Editing a minibinder against a D-Ala-D-Ala dipeptidase

The starting design is an 83-residue minibinder modelled against a D-Ala-D-Ala dipeptidase from Betaproteobacteria. All structures and binding outcomes here are computed, not measured.

Target: MREGVVARLEKAQQRLPPGLQLRLYEGYRNPKIQQMLFDGQLRRMKKENPSRDTSWCYAQAAKLASPLRTFEGVQIVPPHSTGGAVDIEIVDNDGMPLDFGMELSDWDVVPPNLCATRFDEITDAAANNRRLLVETLVAEGFVNYPREWWHFSYGDQYWAFSTASVQALYGTVQESIINGGIVPPNLAVQGTLRDKAAQRP

Starting design: MLAAIVQINGNIYVVTFPANTDSDDVTKEDVKRVLKEQLGIEVPDDQGFLMFDNDTEVFIAVDSDGNFHELPDQPGYPLIRER

This is the structural model for those sequences.
Amino acid sequence: MREGVVARLEKAQQRLPPGLQLRLYEGYRNPKIQQMLFDGQLRRMKKENPSRDTSWCYAQAAKLASPLRTFEGVQIVPPHSTGGAVDIEIVDNDGMPLDFGMELSDWDVVPPNLCATRFDEITDAAANNRRLLVETLVAEGFVNYPREWWHFSYGDQYWAFSTASVQALYGTVQESIINGGIVPPNLAVQGTLRDKAAQRP
Amino acid sequence: MLAAIVQINGNIYVVTFPANTDSDDVTKEDVKRVLKEQLGIEVPDDQGFLMFDNDTEVFIAVDSDGNFHELPDQPGYPLIRER
Repeated sequence: MREGVVARLEKAQQRLPPGLQLRLYEGYRNPKIQQMLFDGQLRRMKKENPSRDTSWCYAQAAKLASPLRTFEGVQIVPPHSTGGAVDIEIVDNDGMPLDFGMELSDWDVVPPNLCATRFDEITDAAANNRRLLVETLVAEGFVNYPREWWHFSYGDQYWAFSTASVQALYGTVQESIINGGIVPPNLAVQGTLRDKAAQRP
Repeated sequence: MLAAIVQINGNIYVVTFPANTDSDDVTKEDVKRVLKEQLGIEVPDDQGFLMFDNDTEVFIAVDSDGNFHELPDQPGYPLIRER
């Protein structure tokens, strides 16, 4: 994550009631690994579909792993590869996540509406916990993605869009090139975060 | 609300358009004009960009020739796909 994001997360954590901590589910994603995952899917599609052209194989591979460019060469900027996006939740002193109406790790298997921040067919306790998370991070300058209660932006393209800024603070960066600008936070980290680069199907 | 998103030399720029702007009415010249006027940025003639409609959450790629390519099968906010 960017140093500015880490500093803001640490301040946001100080706003939480005693006995609660922010827990990072995912922060910075190395774009080199994302490209490797996509390239692997593209090679598999070509091998399994030798009668299909590359454009078709590219589209199928893109359903399984996001490329850094469209087939036509237009750049796709992954927010997490800027260091400006975080997926985050709240845990108690025992490391148990608060009830948000779903498990964050189930994001790709639950109905998409359940992921939306303001979805109202959840318990009052879950809705209150989502509101606590959002208010805590927004107070430190983050912007919530309304379709994902856990996803927050600072300085990336979604943040710039939401704040009417013509320029994001952060662009895509390679982990090996900018290690001094990507820092671990002083907060709880989800154990599966260390394996995020291997999240391909 | 509709925005154009482009990365040039490691910097991400976001041009937002007035409410109810139809993506079919946006041109590369509109994006180039705004970036030149607001930031003094010269956008290469062959620069592609993405458009994002926040109300439908659809991405459209605008290639170097100005042709539109909707990004199907990436519903929502495709810049957050993690796999």

The binder's second strand lies along a target loop, with I12 and V14 making backbone hydrogen bonds to target A168 and V166. Binder M1, A3, V14 and N54 gather around target F161, while L50 rests against target V74 and I76. Binder E57 and E82 form salt bridges with target R147 and R29, respectively. Each mutant is compared with the working design, the best so far, which is initially this one.

Problem. What follows from T to I at position 16, in the second strand, and E to D at position 57, in the fourth?

Solution. The mutant comes out far behind in the prediction and is dropped. Binder I16 reaches target A164, and the shorter D57 keeps the salt bridge to target R147. Binder V14 loses target F161, but these contacts hardly explain so large a setback.

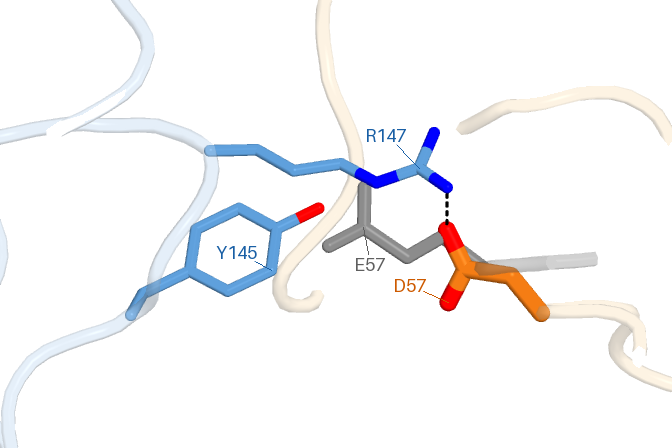
E to D at position 57 beside target Y145 and R147, with old side chains gray, new ones orange and target residues blue in all close-ups. These views use one predicted model apiece and draw its polar contacts as dashes; the discussion ignores those that don't recur across predictions.

Problem. How does the binder fare with D to N at position 63, in the fourth strand, and L to D at loop position 79?

Solution. The pair is predicted to weaken binding greatly and is discarded. Position 63 stays marginal. Binder L79 grazed target P79 and Q157, whereas D79 holds no lasting contact, and the binder repositions. A carboxylate may be unwelcome near this partly nonpolar surface.

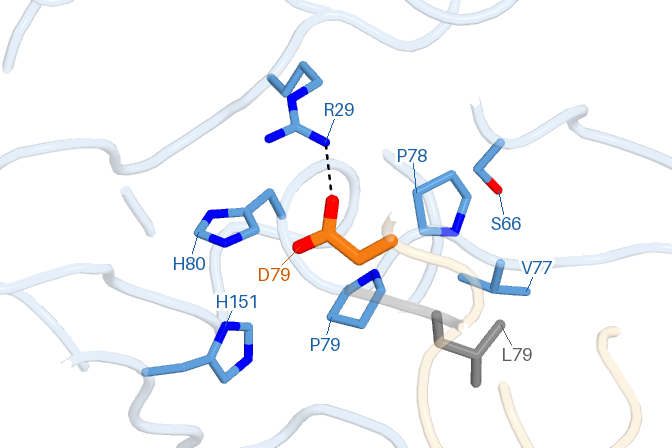
L to D at position 79, with target residues including V77, P78 and P79.

Problem. What about two loop edits, M to K at position 1 and P to S at position 75?

Solution. The prediction is about level, so the working design stays. Binder K1 keeps methionine's contact with target F161 and adds a hydrogen bond to its backbone, without evident benefit. Neither residue at position 75 engages the target consistently.

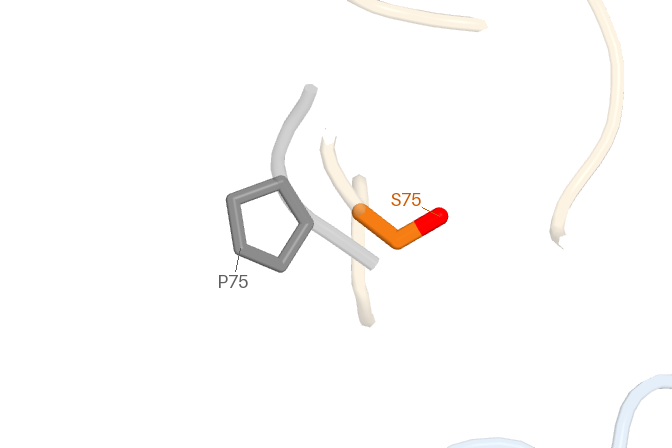
P to S at position 75, with no target residue close enough to draw.

Problem. Take L to I at position 50, in the third strand, and E to Q at position 57. What happens?

Solution. This mutant comes out behind in the prediction and is set aside. Binder I50, branched nearer the backbone, keeps target V74 but loses I76. Neutral Q57 trades the salt bridge to target R147 for a hydrogen bond to target Y145. Either loss could matter.

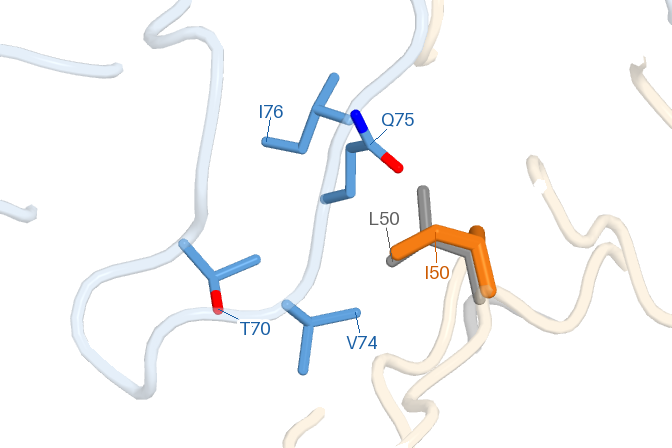
L to I at position 50 beside target T70, V74, Q75 and I76.

Problem. In the C-terminal loop, what comes of I to N at position 80 and R to Y at position 83?

Solution. Binding is predicted to weaken, and neither edit is kept. Polar N80 gives up the isoleucine's contact with target Y145. Binder Y83 meets target L193, abandoning the arginine's contact with target W107 and backbone hydrogen bond to target Q34. Leaving these aromatic surfaces plausibly costs the tail its grip.

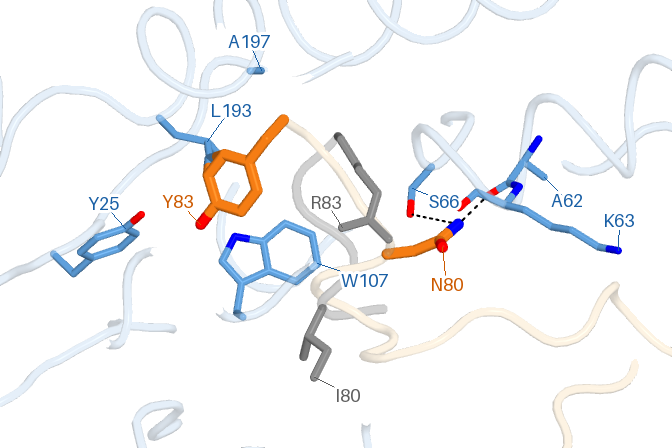
R to Y at position 83 and I to N at position 80, with target residues including W107 and L193.

Problem. Consider F to H at position 68, in the fifth strand, D to P at loop position 73 and L to F at position 79. Where does this mutant land?

Solution. Predicted binding is essentially unchanged, and the edits are not adopted. Binder H68 and P73 make no persistent target contact. The larger F79 settles against target Q157 and Y158, but binder L50 loses target V74 and I76, so gain and loss may cancel.

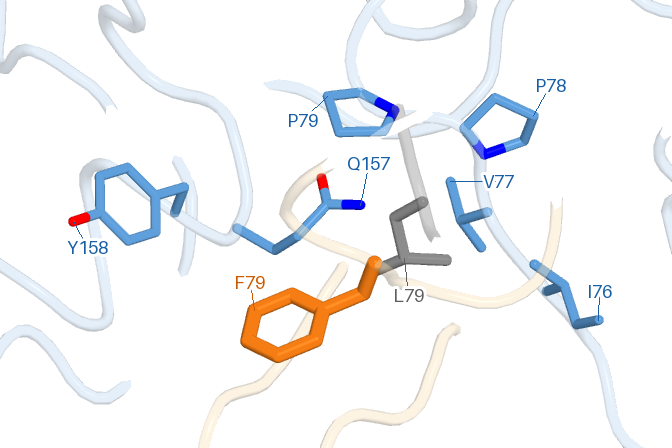
L to F at position 79, with target residues including Q157 and Y158.

Problem. What is the effect of Y to F at position 13, in the second strand, and L to F at position 39, in the first helix?

Solution. These edits are predicted to weaken binding and are left behind. Binder positions 13 and 39 still touch target Q167 and V166, respectively, so the contacts do not reveal why.

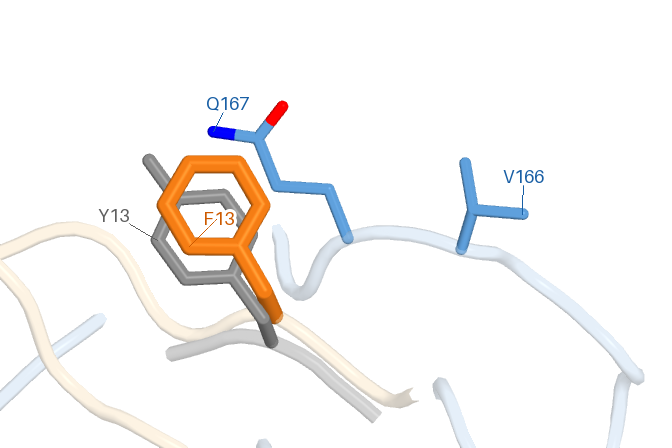
Y to F at position 13 beside target V166 and Q167.

Problem. Suppose V to H at position 14, in the second strand, accompanies E to K at position 57. What results?

Solution. The mutant falls behind in the prediction, leaving the working design in place. Binder H14 touches target V166 but loses valine's backbone hydrogen bond there and its contacts with target Q157, A160 and F161. Binder K57 leaves target R147, as like charges might. The binder moves, and although its D73 picks up that arginine, its M1 and A3 lose target F161.

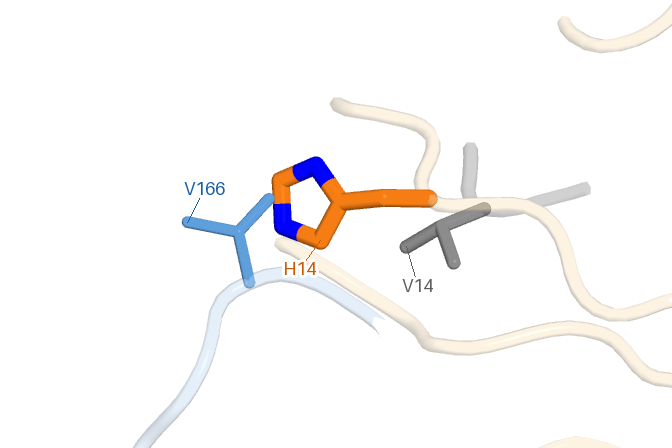
V to H at position 14 beside target V166, with the old binder laid onto the new pose.

Problem. How do Y to F at position 13, Q to E at position 38, in the first helix, and E to P at loop position 82 combine?

Solution. Together they are predicted to weaken binding, and none is retained. Binder F13 keeps target Q167, while E38 loses a faint contact with target V166. Binder P82, lacking both charge and a backbone NH, exchanges the salt bridge and hydrogen bond with target R29 for contact with target W107. Both F13 mutants trail, though neither isolates that edit.

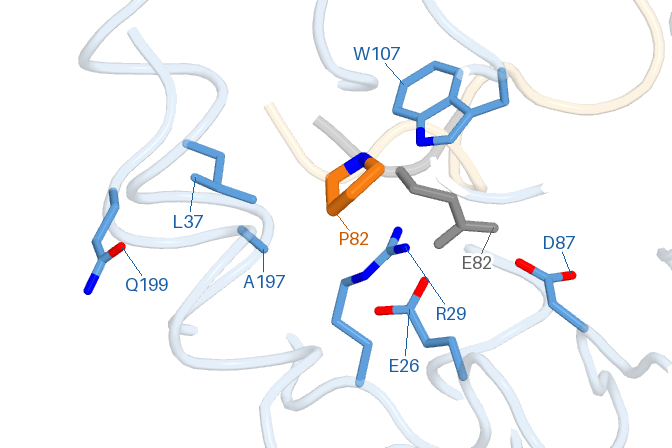
E to P at position 82, with target residues including R29 and W107.

Problem. What happens with I to V at position 12, F to E at position 49, in the third strand, and E to F at position 82?

Solution. The prediction puts this mutant far behind, and it is rejected. It cannot be placed reliably on the target, so its contacts are unknown. Binder I12 had nestled among target V77, Q157, A168 and G171. Shortening it, charging position 49 or losing the salt bridge to target R29 could each contribute.

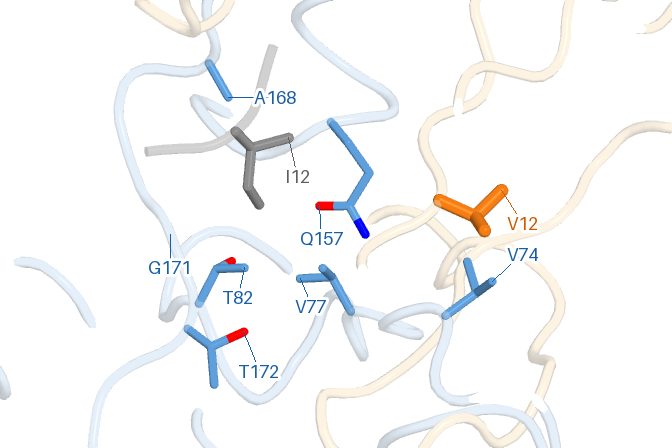
I to V at position 12, laid onto the earlier design's pose, with target residues including V77, Q157 and A168.

Problem. Try M to A at position 1, F to M at position 52, in the third strand, and L to I at position 79. What is the outcome?

Solution. A large weakening of binding is predicted, so the working design stands. Yet binder A1 and M52 both touch target F161, and I79 meets target P78 and P79. The contacts leave the drop unexplained.

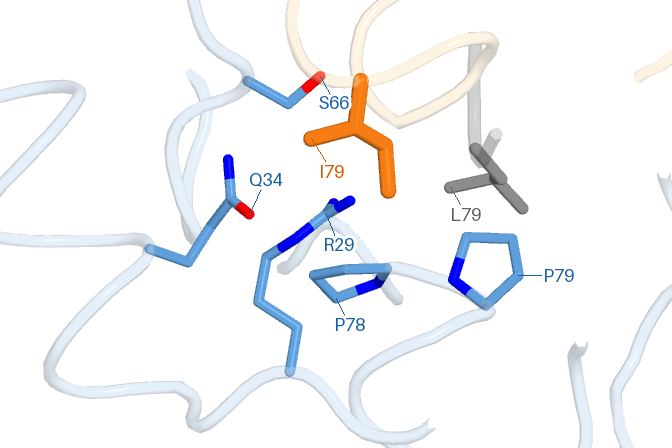
L to I at position 79, with target residues including P78 and P79 and the old binder laid onto the new pose.

Problem. What do I to F at position 5, in the first strand, and E to S at position 82 do?

Solution. The mutant comes out ahead in the prediction and becomes the working design. Binder I5 only brushed target Q157, whereas the broad F5 ring lies against target Q157 and F161. Binder S82 gives up the salt bridge but hydrogen-bonds to target D87 and, through its backbone, to target R29 and E148. Either edit may be responsible, but that bridge appears dispensable.

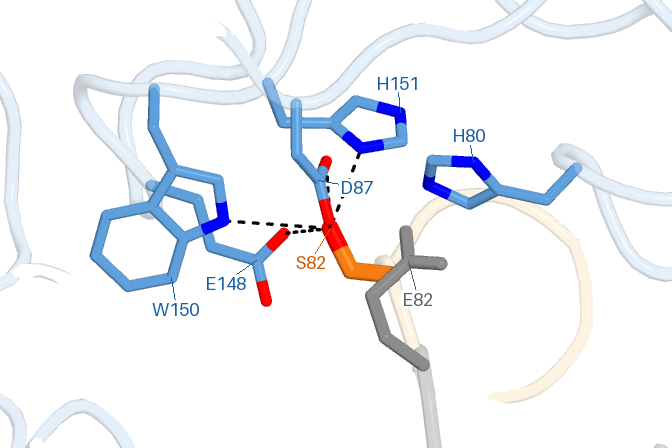
E to S at position 82, with target residues including D87 and E148 and the old binder laid onto the new pose.

Problem. What follows from L to A at position 39, N to E at loop position 54 and P to S at position 75?

Solution. The prediction hardly moves, and the edits are not carried forward. Small A39 nearly loses target V166, while E54 keeps target F161. Binder P75 had come to touch target R147 and hydrogen-bond through its backbone to target Y145, but S75 merely skims target A62. These lost contacts seem inessential, though new ones, such as binder A61 with target T70, may compensate.

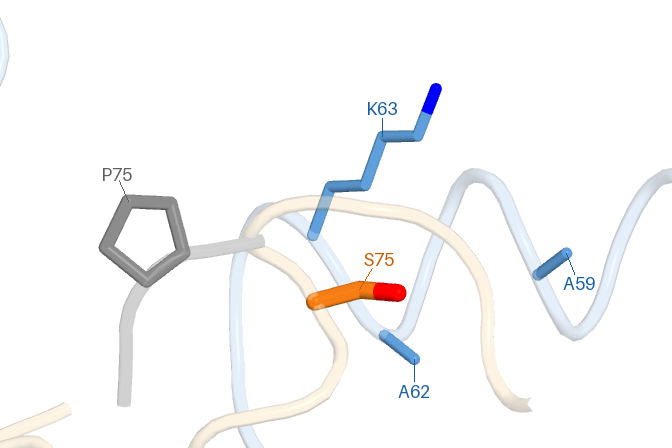
P to S at position 75 beside target A59, A62 and K63, with the old binder laid onto the new pose.

Problem. How does the design respond to F to W at position 52, N to E at position 54 and L to F at position 79?

Solution. The combination is predicted to strengthen binding, and all three edits enter the working design. The larger W52 ring spans target Y158 as well as F161, which binder E54 still touches. Binder F79 keeps leucine's contact with target V77 and backbone hydrogen bond to target Q157, and now also leans on that glutamine. Since E54 and F79 each appeared in level mutants, W52 is a plausible contributor, though never tested alone.

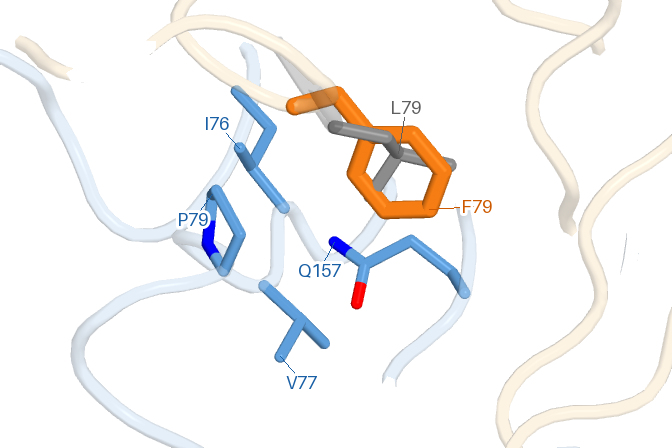
L to F at position 79 beside target I76, V77, P79 and Q157.

Problem. What comes of N to I at position 11, in the second strand, E to P at position 54 and S to R at position 82?

Solution. This mutant moves ahead in the prediction and replaces the working design. Nonpolar I11 lies against target Q167, which asparagine only grazed, while P54 lets go of target F161. The long R82 leaves target E148 and W150 to touch target P201 and hydrogen-bond to the backbone of target K63. The binder resettles, its Q7 gaining hydrogen bonds to target Q75 and T172 as its M1, V14 and T16 lose target F161. Credit cannot be divided among the edits.

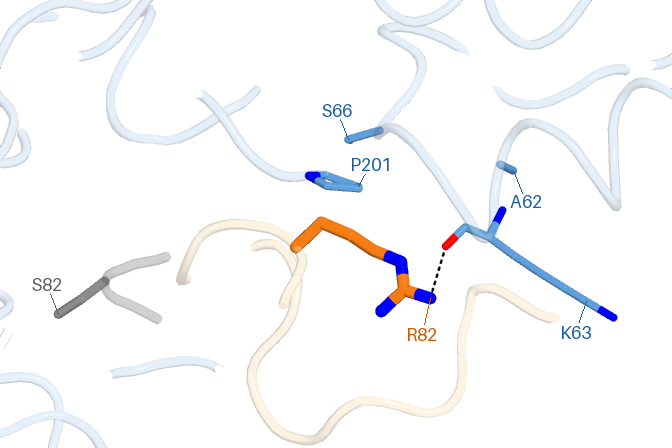
S to R at position 82 beside target A62, K63, S66 and P201, with the old binder laid onto the new pose.

That mutant is the best overall, far ahead of the start in the prediction and with a confidently modelled interface. Its changed residues are F5, I11, W52, P54, F79 and R82.

Final design: MLAAFVQINGIIYVVTFPANTDSDDVTKEDVKRVLKEQLGIEVPDDQGFLMWDPDTEVFIAVDSDGNFHELPDQPGYPFIRRR

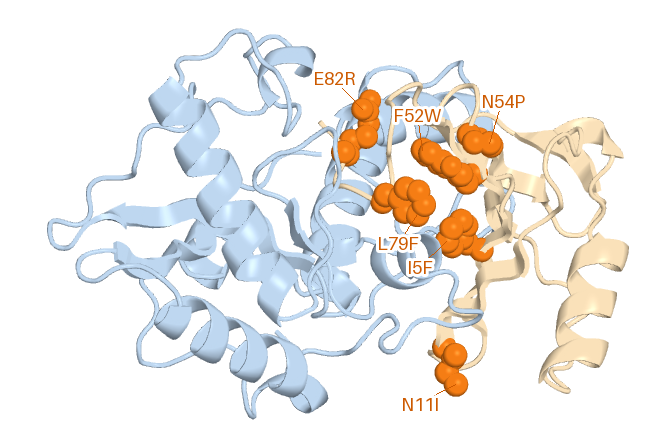
The final complex, with the target pale blue, the binder pale orange and side chains that differ from the start as orange spheres.

The predictions favor a binder strand paired with target V166 and A168, with nonpolar I11, I12 and V14 along it and Y13 retained. They favor aromatic rings at binder positions 5, 52 and 79 around target F161, Q157 and Y158. Supporting these are polar Q7 for target Q75 and T172, L50 for target V74 and I76, E57 for target R147, and nonpolar I80 and the long R83 for target Y145 and W107, respectively. Position 82 does well with serine or arginine, both side-chain hydrogen-bond donors, while position 75 appears tolerant of serine.

The predictions argue against replacing binder E57, even with aspartate, and against histidine at 14, aspartate or isoleucine at 79, and proline or phenylalanine at 82. Every edit was made alongside others, so these preferences remain inferences.